# A nanobody against a valyl-tRNA synthetase arm domain

A methionine, with its long, flexible, nonpolar side chain, lies at the center of the helical site examined here, surrounded by leucines and charged residues. The target is the valyl-tRNA synthetase tRNA-binding arm domain-containing protein of Aphanomyces astaci, possibly just one domain of it. All structures and binding effects described here come from prediction, and none from laboratory measurement.

Target sequence: MVYVVWMPLRATANTSERLDAELSRLMKRLAKAEKTKASLDAKVADPLYTTRVPVEIQAQDAERIQDAAVEIATLTDSTTTLCTLKVQLTTKST

Starting nanobody: QVQLVESGGGLVQAGGSLRLSCAASGFTFDTTMMYWYRQAPGKEREWVAAIMFTVPLTEYADSVKGRFTISRDNAKNTVYLQMNSLKPEDTAVYYCYVHRGPSYWGQGTQVTVSA

Predicted starting complex, target first:
Amino acid sequence: MVYVVWMPLRATANTSERLDAELSRLMKRLAKAEKTKASLDAKVADPLYTTRVPVEIQAQDAERIQDAAVEIATLTDSTTTLCTLKVQLTTKST
Amino acid sequence: QVQLVESGGGLVQAGGSLRLSCAASGFTFDTTMMYWYRQAPGKEREWVAAIMFTVPLTEYADSVKGRFTISRDNAKNTVYLQMNSLKPEDTAVYYCYVHRGPSYWGQGTQVTVSA
Repeated sequence: MVYVVWMPLRATANTSERLDAELSRLMKRLAKAEKTKASLDAKVADPLYTTRVPVEIQAQDAERIQDAAVEIATLTDSTTTLCTLKVQLTTKST
Repeated sequence: QVQLVESGGGLVQAGGSLRLSCAASGFTFDTTMMYWYRQAPGKEREWVAAIMFTVPLTEYADSVKGRFTISRDNAKNTVYLQMNSLKPEDTAVYYCYVHRGPSYWGQGTQVTVSA
């Protein structure tokens, strides 16, 4: 069954509302993850960081930066995918 | 090259309004989201609002919801932040931000709200 053929106006509206809700949720999560990464990047960019911060904390910060980077990439990919689907649905309903 | 230039900051009394602009260049507005962040003295930078370019979706931090409105002008490649009912707690440097692989920040614009 081709997606275009069986997506009536009613189903498009319900799907569109669900996509909007999910996109809104992803936008908030992404904003939080980007804030977290920006804070950590600024922390480790301090010229005295390696001198002042214990090695154990440096390792924890590096792991947190990596985790944030993975989360941002994952959320960005999910957002792009849902945004593309949203555009496809609105284009086909017209 | 991505460039973000904020403008519109200033001094305003509590209860007043300001409109910030972020002129963007060097990328397409397909699936890109743009954000407003702010940083008050002695505090961490915090998210304020976000807008998607391809679909008409906006989101806000709880602290500004109902008072601030993010919008865009596609022809001018510009994002706006309309700030109403301003409070002294809104005093901060306001930054626009985009993630396109690298992260890009504007230079910031100072907003000061007097009691």

Numbering runs sequentially along each chain, without an antibody scheme. Every substitution is in the binder, and each round is compared with the current lead, the best design so far.

In the starting model, the binder's CDR1 and CDR2 loops gather around that methionine, the target's Met27. CDR3 meets the target's Glu34 and Ile72, while the framework rests on target residues Lys28, Ala31 and Lys35.

## The Met27 and Glu34 helix

In round 1, if the binder takes on Ile51→Glu, its engagement with the target will likely be impaired. Ile51 in CDR2 only grazes the target's Met27, and the variant cannot be placed reliably. This position usually faces the nanobody's core, so a charge may disturb the loop's support.

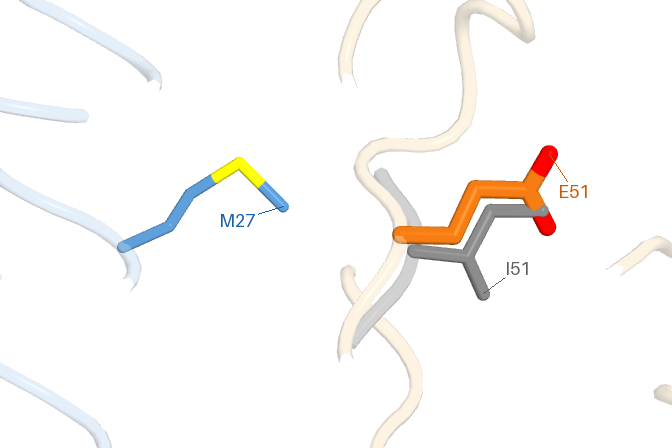
Ile51→Glu is overlaid on the earlier pose near Met27, with the old side chain gray, the new one orange and target residues blue. These views use one predicted model apiece and draw its polar contacts as dashes; the text counts only contacts that most of the models share.

Round 2, Tyr35→Ser + Ala50→Phe + Tyr97→Phe, seems to hurt predicted binding. In the lead, Tyr35 covers the target's Ala31, Ala50 brushes Met27, and Tyr97 hydrogen-bonds to Glu34. The variant has no dependable pose, leaving lost cover, added bulk and a missing hydroxyl all possible causes.

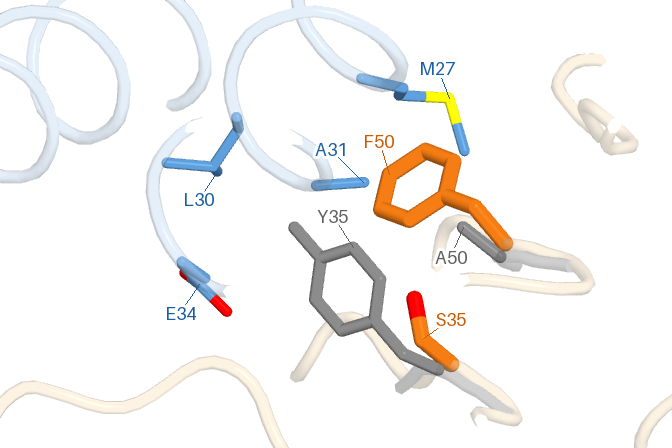
Tyr35→Ser and Ala50→Phe are overlaid on the earlier pose beside the target's Met27, Leu30, Ala31 and Glu34.

In round 3, if the binder is given Tyr97→Leu, it will likely bind far better. This CDR3 position gives up its hydrogen bond to the target's Glu34 but still lies against it. The binder's Tyr35 gains a hydrogen bond to the Met27 backbone, Thr32 reaches the target's Thr80, and His99 moves from the target's Ile72 to Leu30. The smaller side chain may let its neighbors settle more closely. This becomes the current lead.

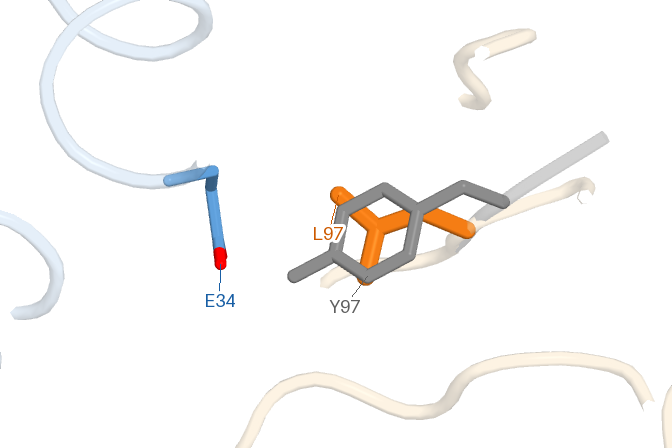
Tyr97→Leu is shown beside the target's Glu34.

When round 4 introduces Met52→Ile + Thr54→Arg + Leu97→Tyr, predicted binding is greatly weakened. In the lead, Met52 of CDR2 spans the target's Leu23, Met27 and Cys83, while Thr54 skims Cys83 and Val87. No trustworthy pose emerges. The variant also undoes round 3, so the CDR2 changes cannot be judged separately.

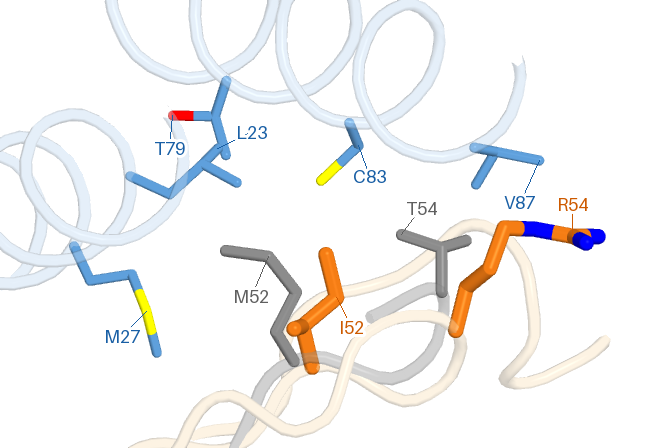
Met52→Ile and Thr54→Arg are overlaid on the earlier pose near the target's Leu23, Met27, Cys83 and Val87.

For round 5, Thr54→Ala + Leu97→Tyr + His99→Arg, the predicted effect on binding is favorable. Ala54 stays as peripheral as the threonine, and Tyr97 regains its hydrogen bond to the target's Glu34. Where His99 hydrogen-bonded to that glutamate, Arg99 forms a salt bridge and also reaches Ile72, though it approaches the like-charged Lys37. The binder's Met33 loses the target's Leu30 and Thr79. The charge pair may account for the gain, but it is not tested alone. All three substitutions carry forward.

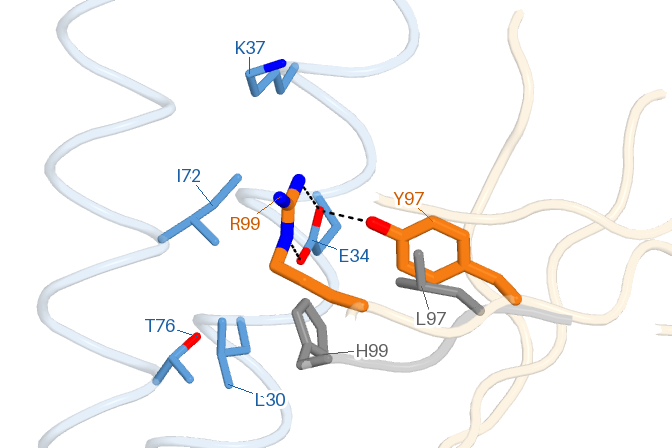
His99→Arg and Leu97→Tyr are shown with the target's Leu30, Glu34, Lys37 and Ile72.

## The CDR loops across the helices

Round 6, Met33→Phe + Tyr35→Ile + Leu57→Trp, sharply weakens modelled binding. The original side chains rest, respectively, on the target's Met27, on Ala31, and on Asp20 and Leu23. Two rigid rings may fit poorly where aliphatic chains sat, but without a credible pose this remains conjecture.

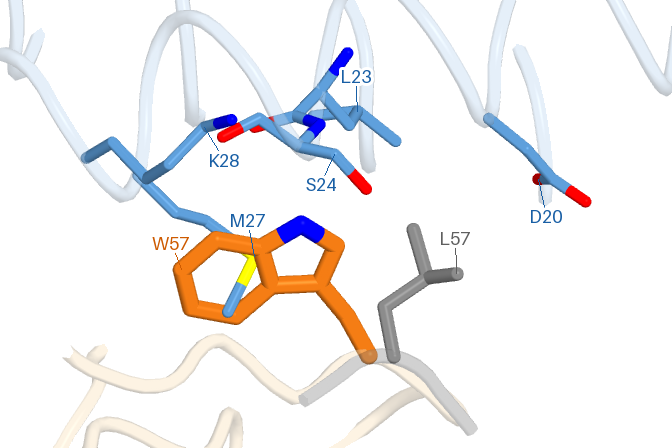
Leu57→Trp is overlaid on the earlier pose near the target's Asp20, Leu23, Ser24 and Met27.

With Phe53→Tyr + Val55→Leu + Tyr97→Gln in round 7, engagement will likely be severely impaired. Tyr53 adds hydrogen bonds to the target's Thr80 and Thr84, and Leu55 trades Cys83 for Asp20 and Leu23. However, Gln97 leaves Glu34, the pose shifts, and the binder's Tyr35 and Tyr37 lose their hold on the target's Ala31 and Lys35. New bonds at one end apparently cannot repay losses at the other.

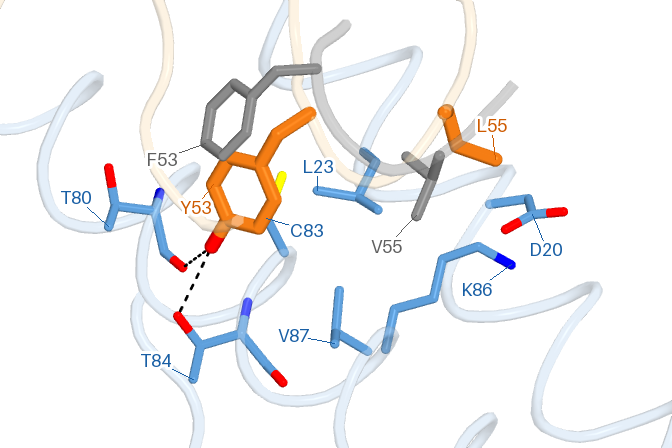
Val55→Leu and Phe53→Tyr are shown with the target's Asp20, Leu23, Thr80, Cys83, Thr84 and Lys86.

Round 8, Tyr97→His, seems to hurt predicted binding badly. Tyrosine both leans on and hydrogen-bonds to the target's Glu34, whereas histidine hardly reaches it. Since leucine served well earlier without that bond, the loss may reflect poor packing by the small polar ring.

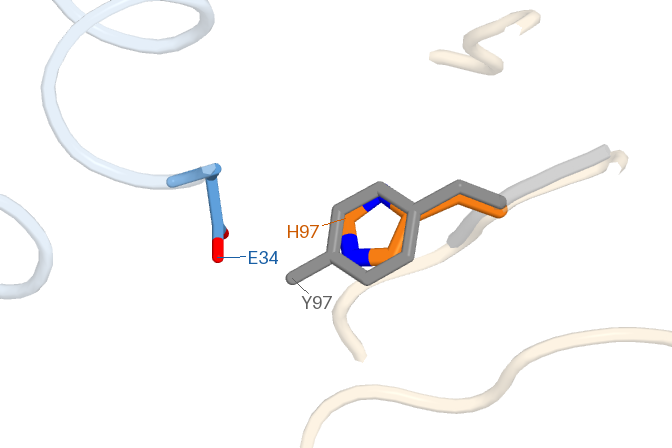
Tyr97→His is shown next to the target's Glu34.

Given Met33→Leu + Met52→Ile + Val55→Gln in round 9, the binder will likely bind far worse. Leu33 keeps the target's Met27 and adds Leu30, but Ile52 loses Thr79, and Gln55 leaves Cys83 while keeping Lys86. The binder's Trp47 also slips off the target's Lys28. Thinner nonpolar contact from CDR2 is a plausible cause.

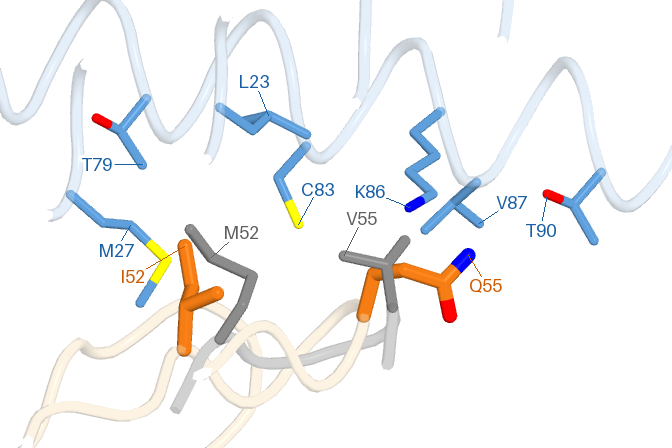
Met52→Ile and Val55→Gln are shown with the target's Met27, Thr79, Cys83 and Lys86.

When Val55→Gln is introduced alone in round 10, computed binding is greatly weakened. Valine nestles against the target's Cys83 and Lys86, and with glutamine the model finds no convincing pose. The spot seems to prefer a compact nonpolar group, and this substitution could by itself explain round 9.

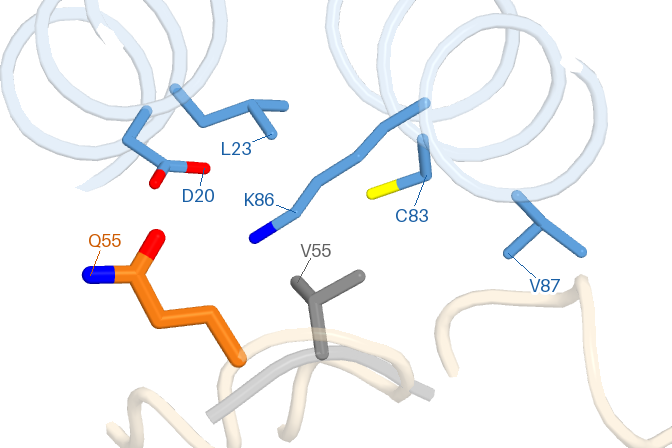
Val55→Gln is shown near the target's Cys83, Lys86 and Val87.

For Met52→Ala in round 11, the predicted effect is strongly unfavorable. Met52 bridges the target's helices, touching Met27 on one and Thr79 and Cys83 on the other. The alanine variant cannot be positioned with confidence, probably because a methyl group leaves this hydrophobic space empty.

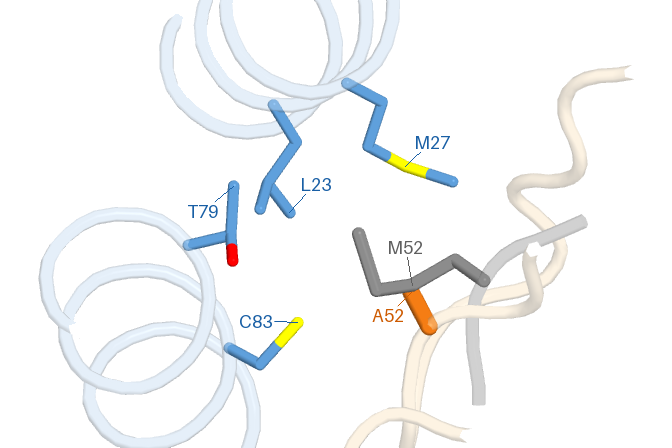
Met52→Ala is shown among the target's Leu23, Met27, Thr79 and Cys83.

Round 12, Asp30→Ile + Met52→Ile + Leu57→Phe, greatly weakens predicted binding. Binder position 30 stays clear of the target, and Ile52 keeps only Met27. Phe57 abandons the target's Asp20 and Leu23 for Cys83, Thr84 and Val87. The pose shifts, again detaching the binder's Tyr35 and Tyr37 from the target's Ala31 and Lys35. The ring may be drawing the binder out of register.

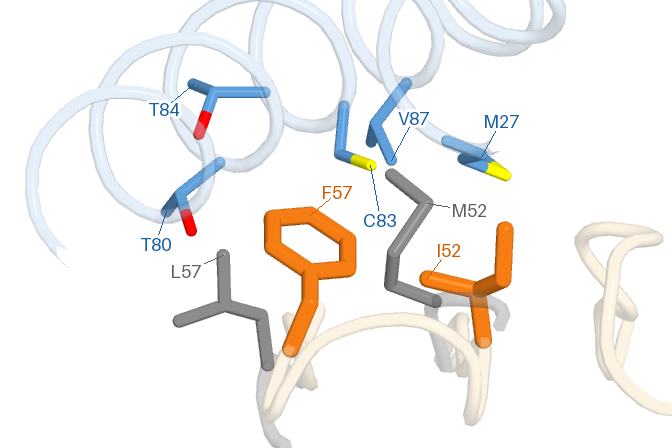
Leu57→Phe and Met52→Ile are shown near the target's Met27, Cys83, Thr84 and Val87, with the old binder overlaid on the new pose.

If the binder takes on Met33→Phe + Tyr97→His + Arg99→Tyr in round 13, engagement will likely suffer greatly. Phe33 moves from the target's Met27 to Leu30 and Thr79. His97 does hydrogen-bond to Glu34 here, but Tyr99 gives up the salt bridge to lie along Ile72, Ala73 and Thr76. A hydrogen bond from position 97 thus seems insufficient, though the loss cannot be assigned to one substitution.

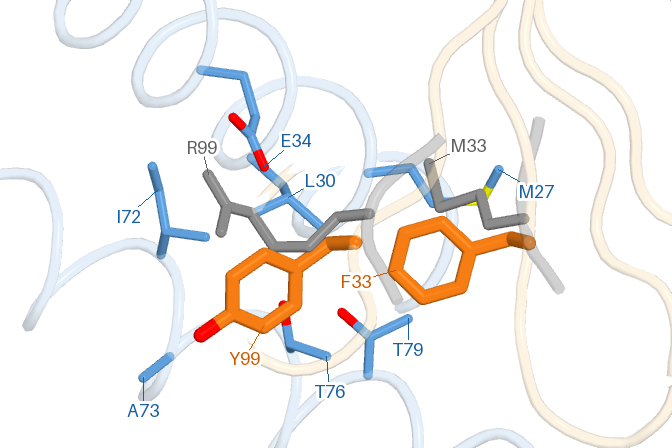
Arg99→Tyr and Met33→Phe are shown with the target's Met27, Leu30, Glu34, Ile72 and Thr79.

## Around Asp20, Ser24 and Ala31

Round 14, Val55→Tyr + Leu57→Lys + Glu59→Gln, seems to hurt modelled binding severely. In the lead, Val55 and Leu57 supply nonpolar contact, while Glu59 in CDR2 hydrogen-bonds to the target's Ser24 and lies beside Lys28. The variant's placement is uncertain. Adding a positive charge and removing a negative one may suit this lysine-rich surface poorly.

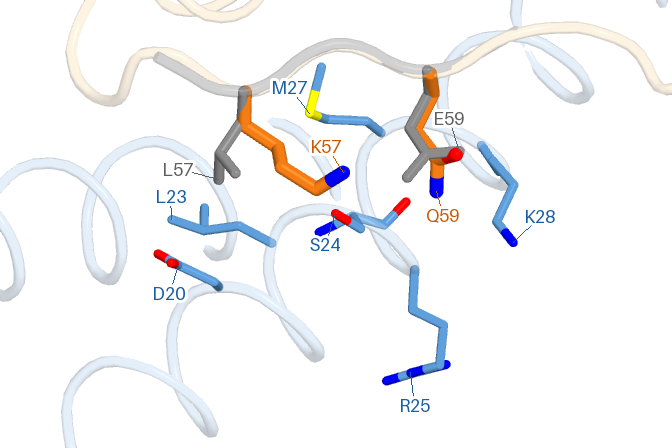
Glu59→Gln and Leu57→Lys are overlaid on the earlier pose near the target's Asp20, Leu23, Ser24 and Lys28.

Given Ala50→Trp in round 15, the binder will likely bind much worse. Ala50 makes only glancing contact with the target's Met27, and the variant yields no reliable complex. There is probably no room for a large ring, which also fits the phenylalanine in round 2.

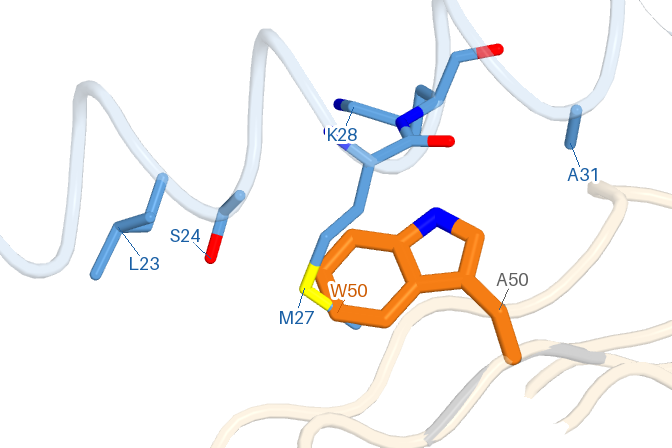
Ala50→Trp is overlaid on the earlier pose near the target's Met27, Lys28 and Ala31.

When round 16 introduces Glu59→Thr, predicted binding is weakened. Threonine still touches the target's Met27 but loses Lys28 and the hydrogen bond to Ser24. The binder's Val55 and Leu57 pick up the target's Val87 and Met27, respectively, without making up the difference. Glutamate's reach and charge both appear useful.

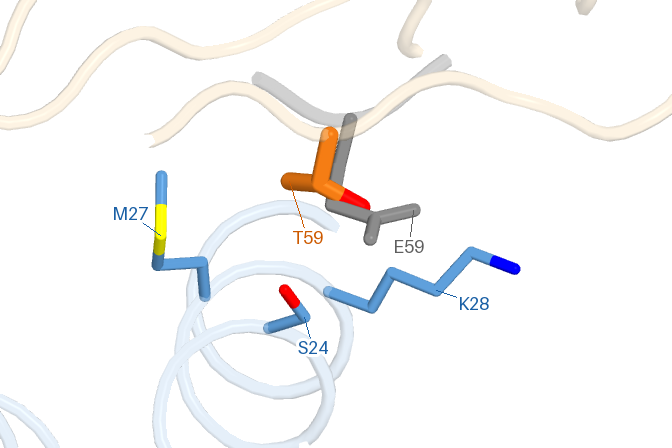
Glu59→Thr is shown with the target's Ser24, Met27 and Lys28.

For Tyr35→Leu + Ala54→Met + Arg99→Val in round 17, the computed effect is strongly unfavorable. The variant removes the ring over the target's Ala31 and the charge paired with Glu34, and enlarges a residue that only skirted Cys83 and Val87. With no well-defined pose, these effects cannot be separated.

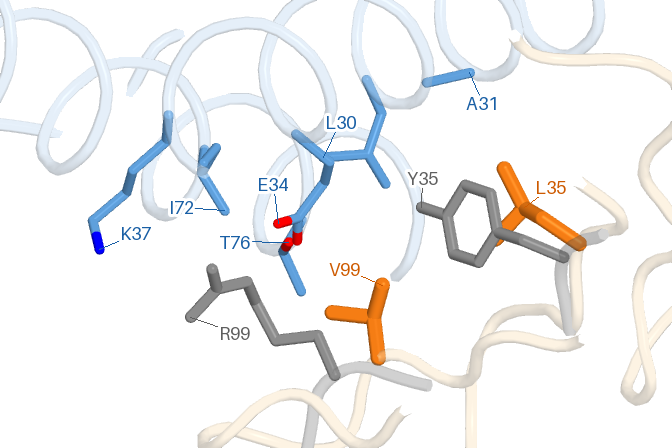
Arg99→Val and Tyr35→Leu are overlaid on the earlier pose near the target's Ala31, Glu34, Lys37 and Ile72.

Round 18, Met52→Ile + Leu57→Gln + Arg100→Leu, strengthens predicted binding. Ile52 exchanges the target's Thr79 for Leu23 and keeps Met27 and Cys83. Where Leu57 simply rested on Asp20 and Leu23, Gln57 hydrogen-bonds to the Asp20 backbone and Lys86 while lying against Leu23 and Met27. Position 100 in CDR3 makes no lasting contact before or after. Glutamine's link between the helices is a plausible source of the gain, though it is not isolated. Ile52 is evidently tolerated here, so its earlier appearances may reflect the accompanying changes. All three substitutions are kept.

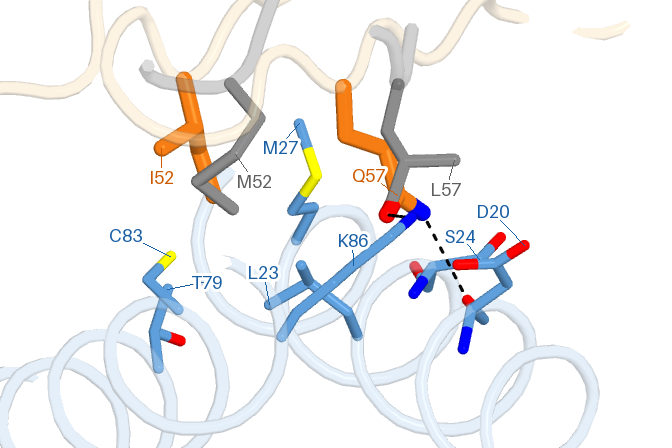
Leu57→Gln and Met52→Ile are shown with the target's Asp20, Leu23, Met27, Cys83 and Lys86.

## The interface as a whole

The best design overall comes from round 18 and carries Met52→Ile + Thr54→Ala + Leu57→Gln + His99→Arg + Arg100→Leu relative to the start. It is predicted to bind far better than the starting nanobody, although confidence in its modelled interface is only moderate.

Final sequence: QVQLVESGGGLVQAGGSLRLSCAASGFTFDTTMMYWYRQAPGKEREWVAAIIFAVPQTEYADSVKGRFTISRDNAKNTVYLQMNSLKPEDTAVYYCYVRLGPSYWGQGTQVTVSA

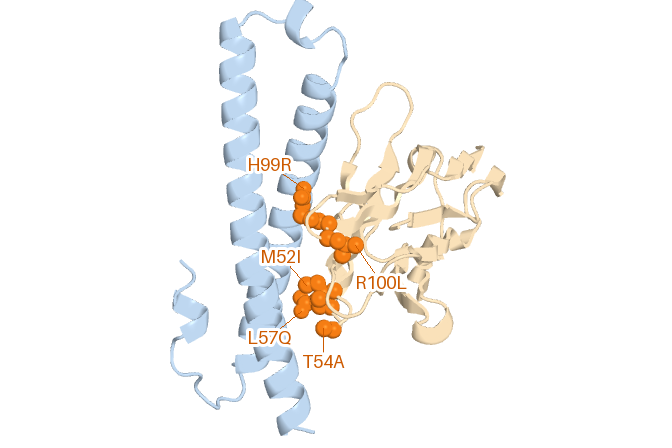
The final complex shows the target in pale blue and the binder in pale orange, with side chains that differ from the start as orange spheres.

The predictions favor nonpolar cover over the target's Leu23, Met27 and Cys83: methionine or isoleucine at binder position 52, valine at 55 and a small residue at 50, with Met33 and Ile51 retained. Around that center they favor long polar side chains, with Gln57 reaching the target's Asp20 and Lys86, Glu59 meeting Ser24 and Lys28, and Arg99 pairing with Glu34. Position 97 does well against Glu34 as leucine beside His99, or as tyrosine beside Arg99. The binder's Tyr35, Tyr37 and Trp47 stay on the target's Ala31, and its Glu44 pairs with Lys35.

The predictions disfavor a large ring at binder position 50, glutamate at 51, alanine at 52, glutamine at 55, threonine at 59 and histidine at 97. Aromatic residues at 33 or 57 and replacements for Tyr35 also fare poorly, though only combinations test them. New contacts are best avoided when they pull the binder away from the target's Ala31 and Lys35.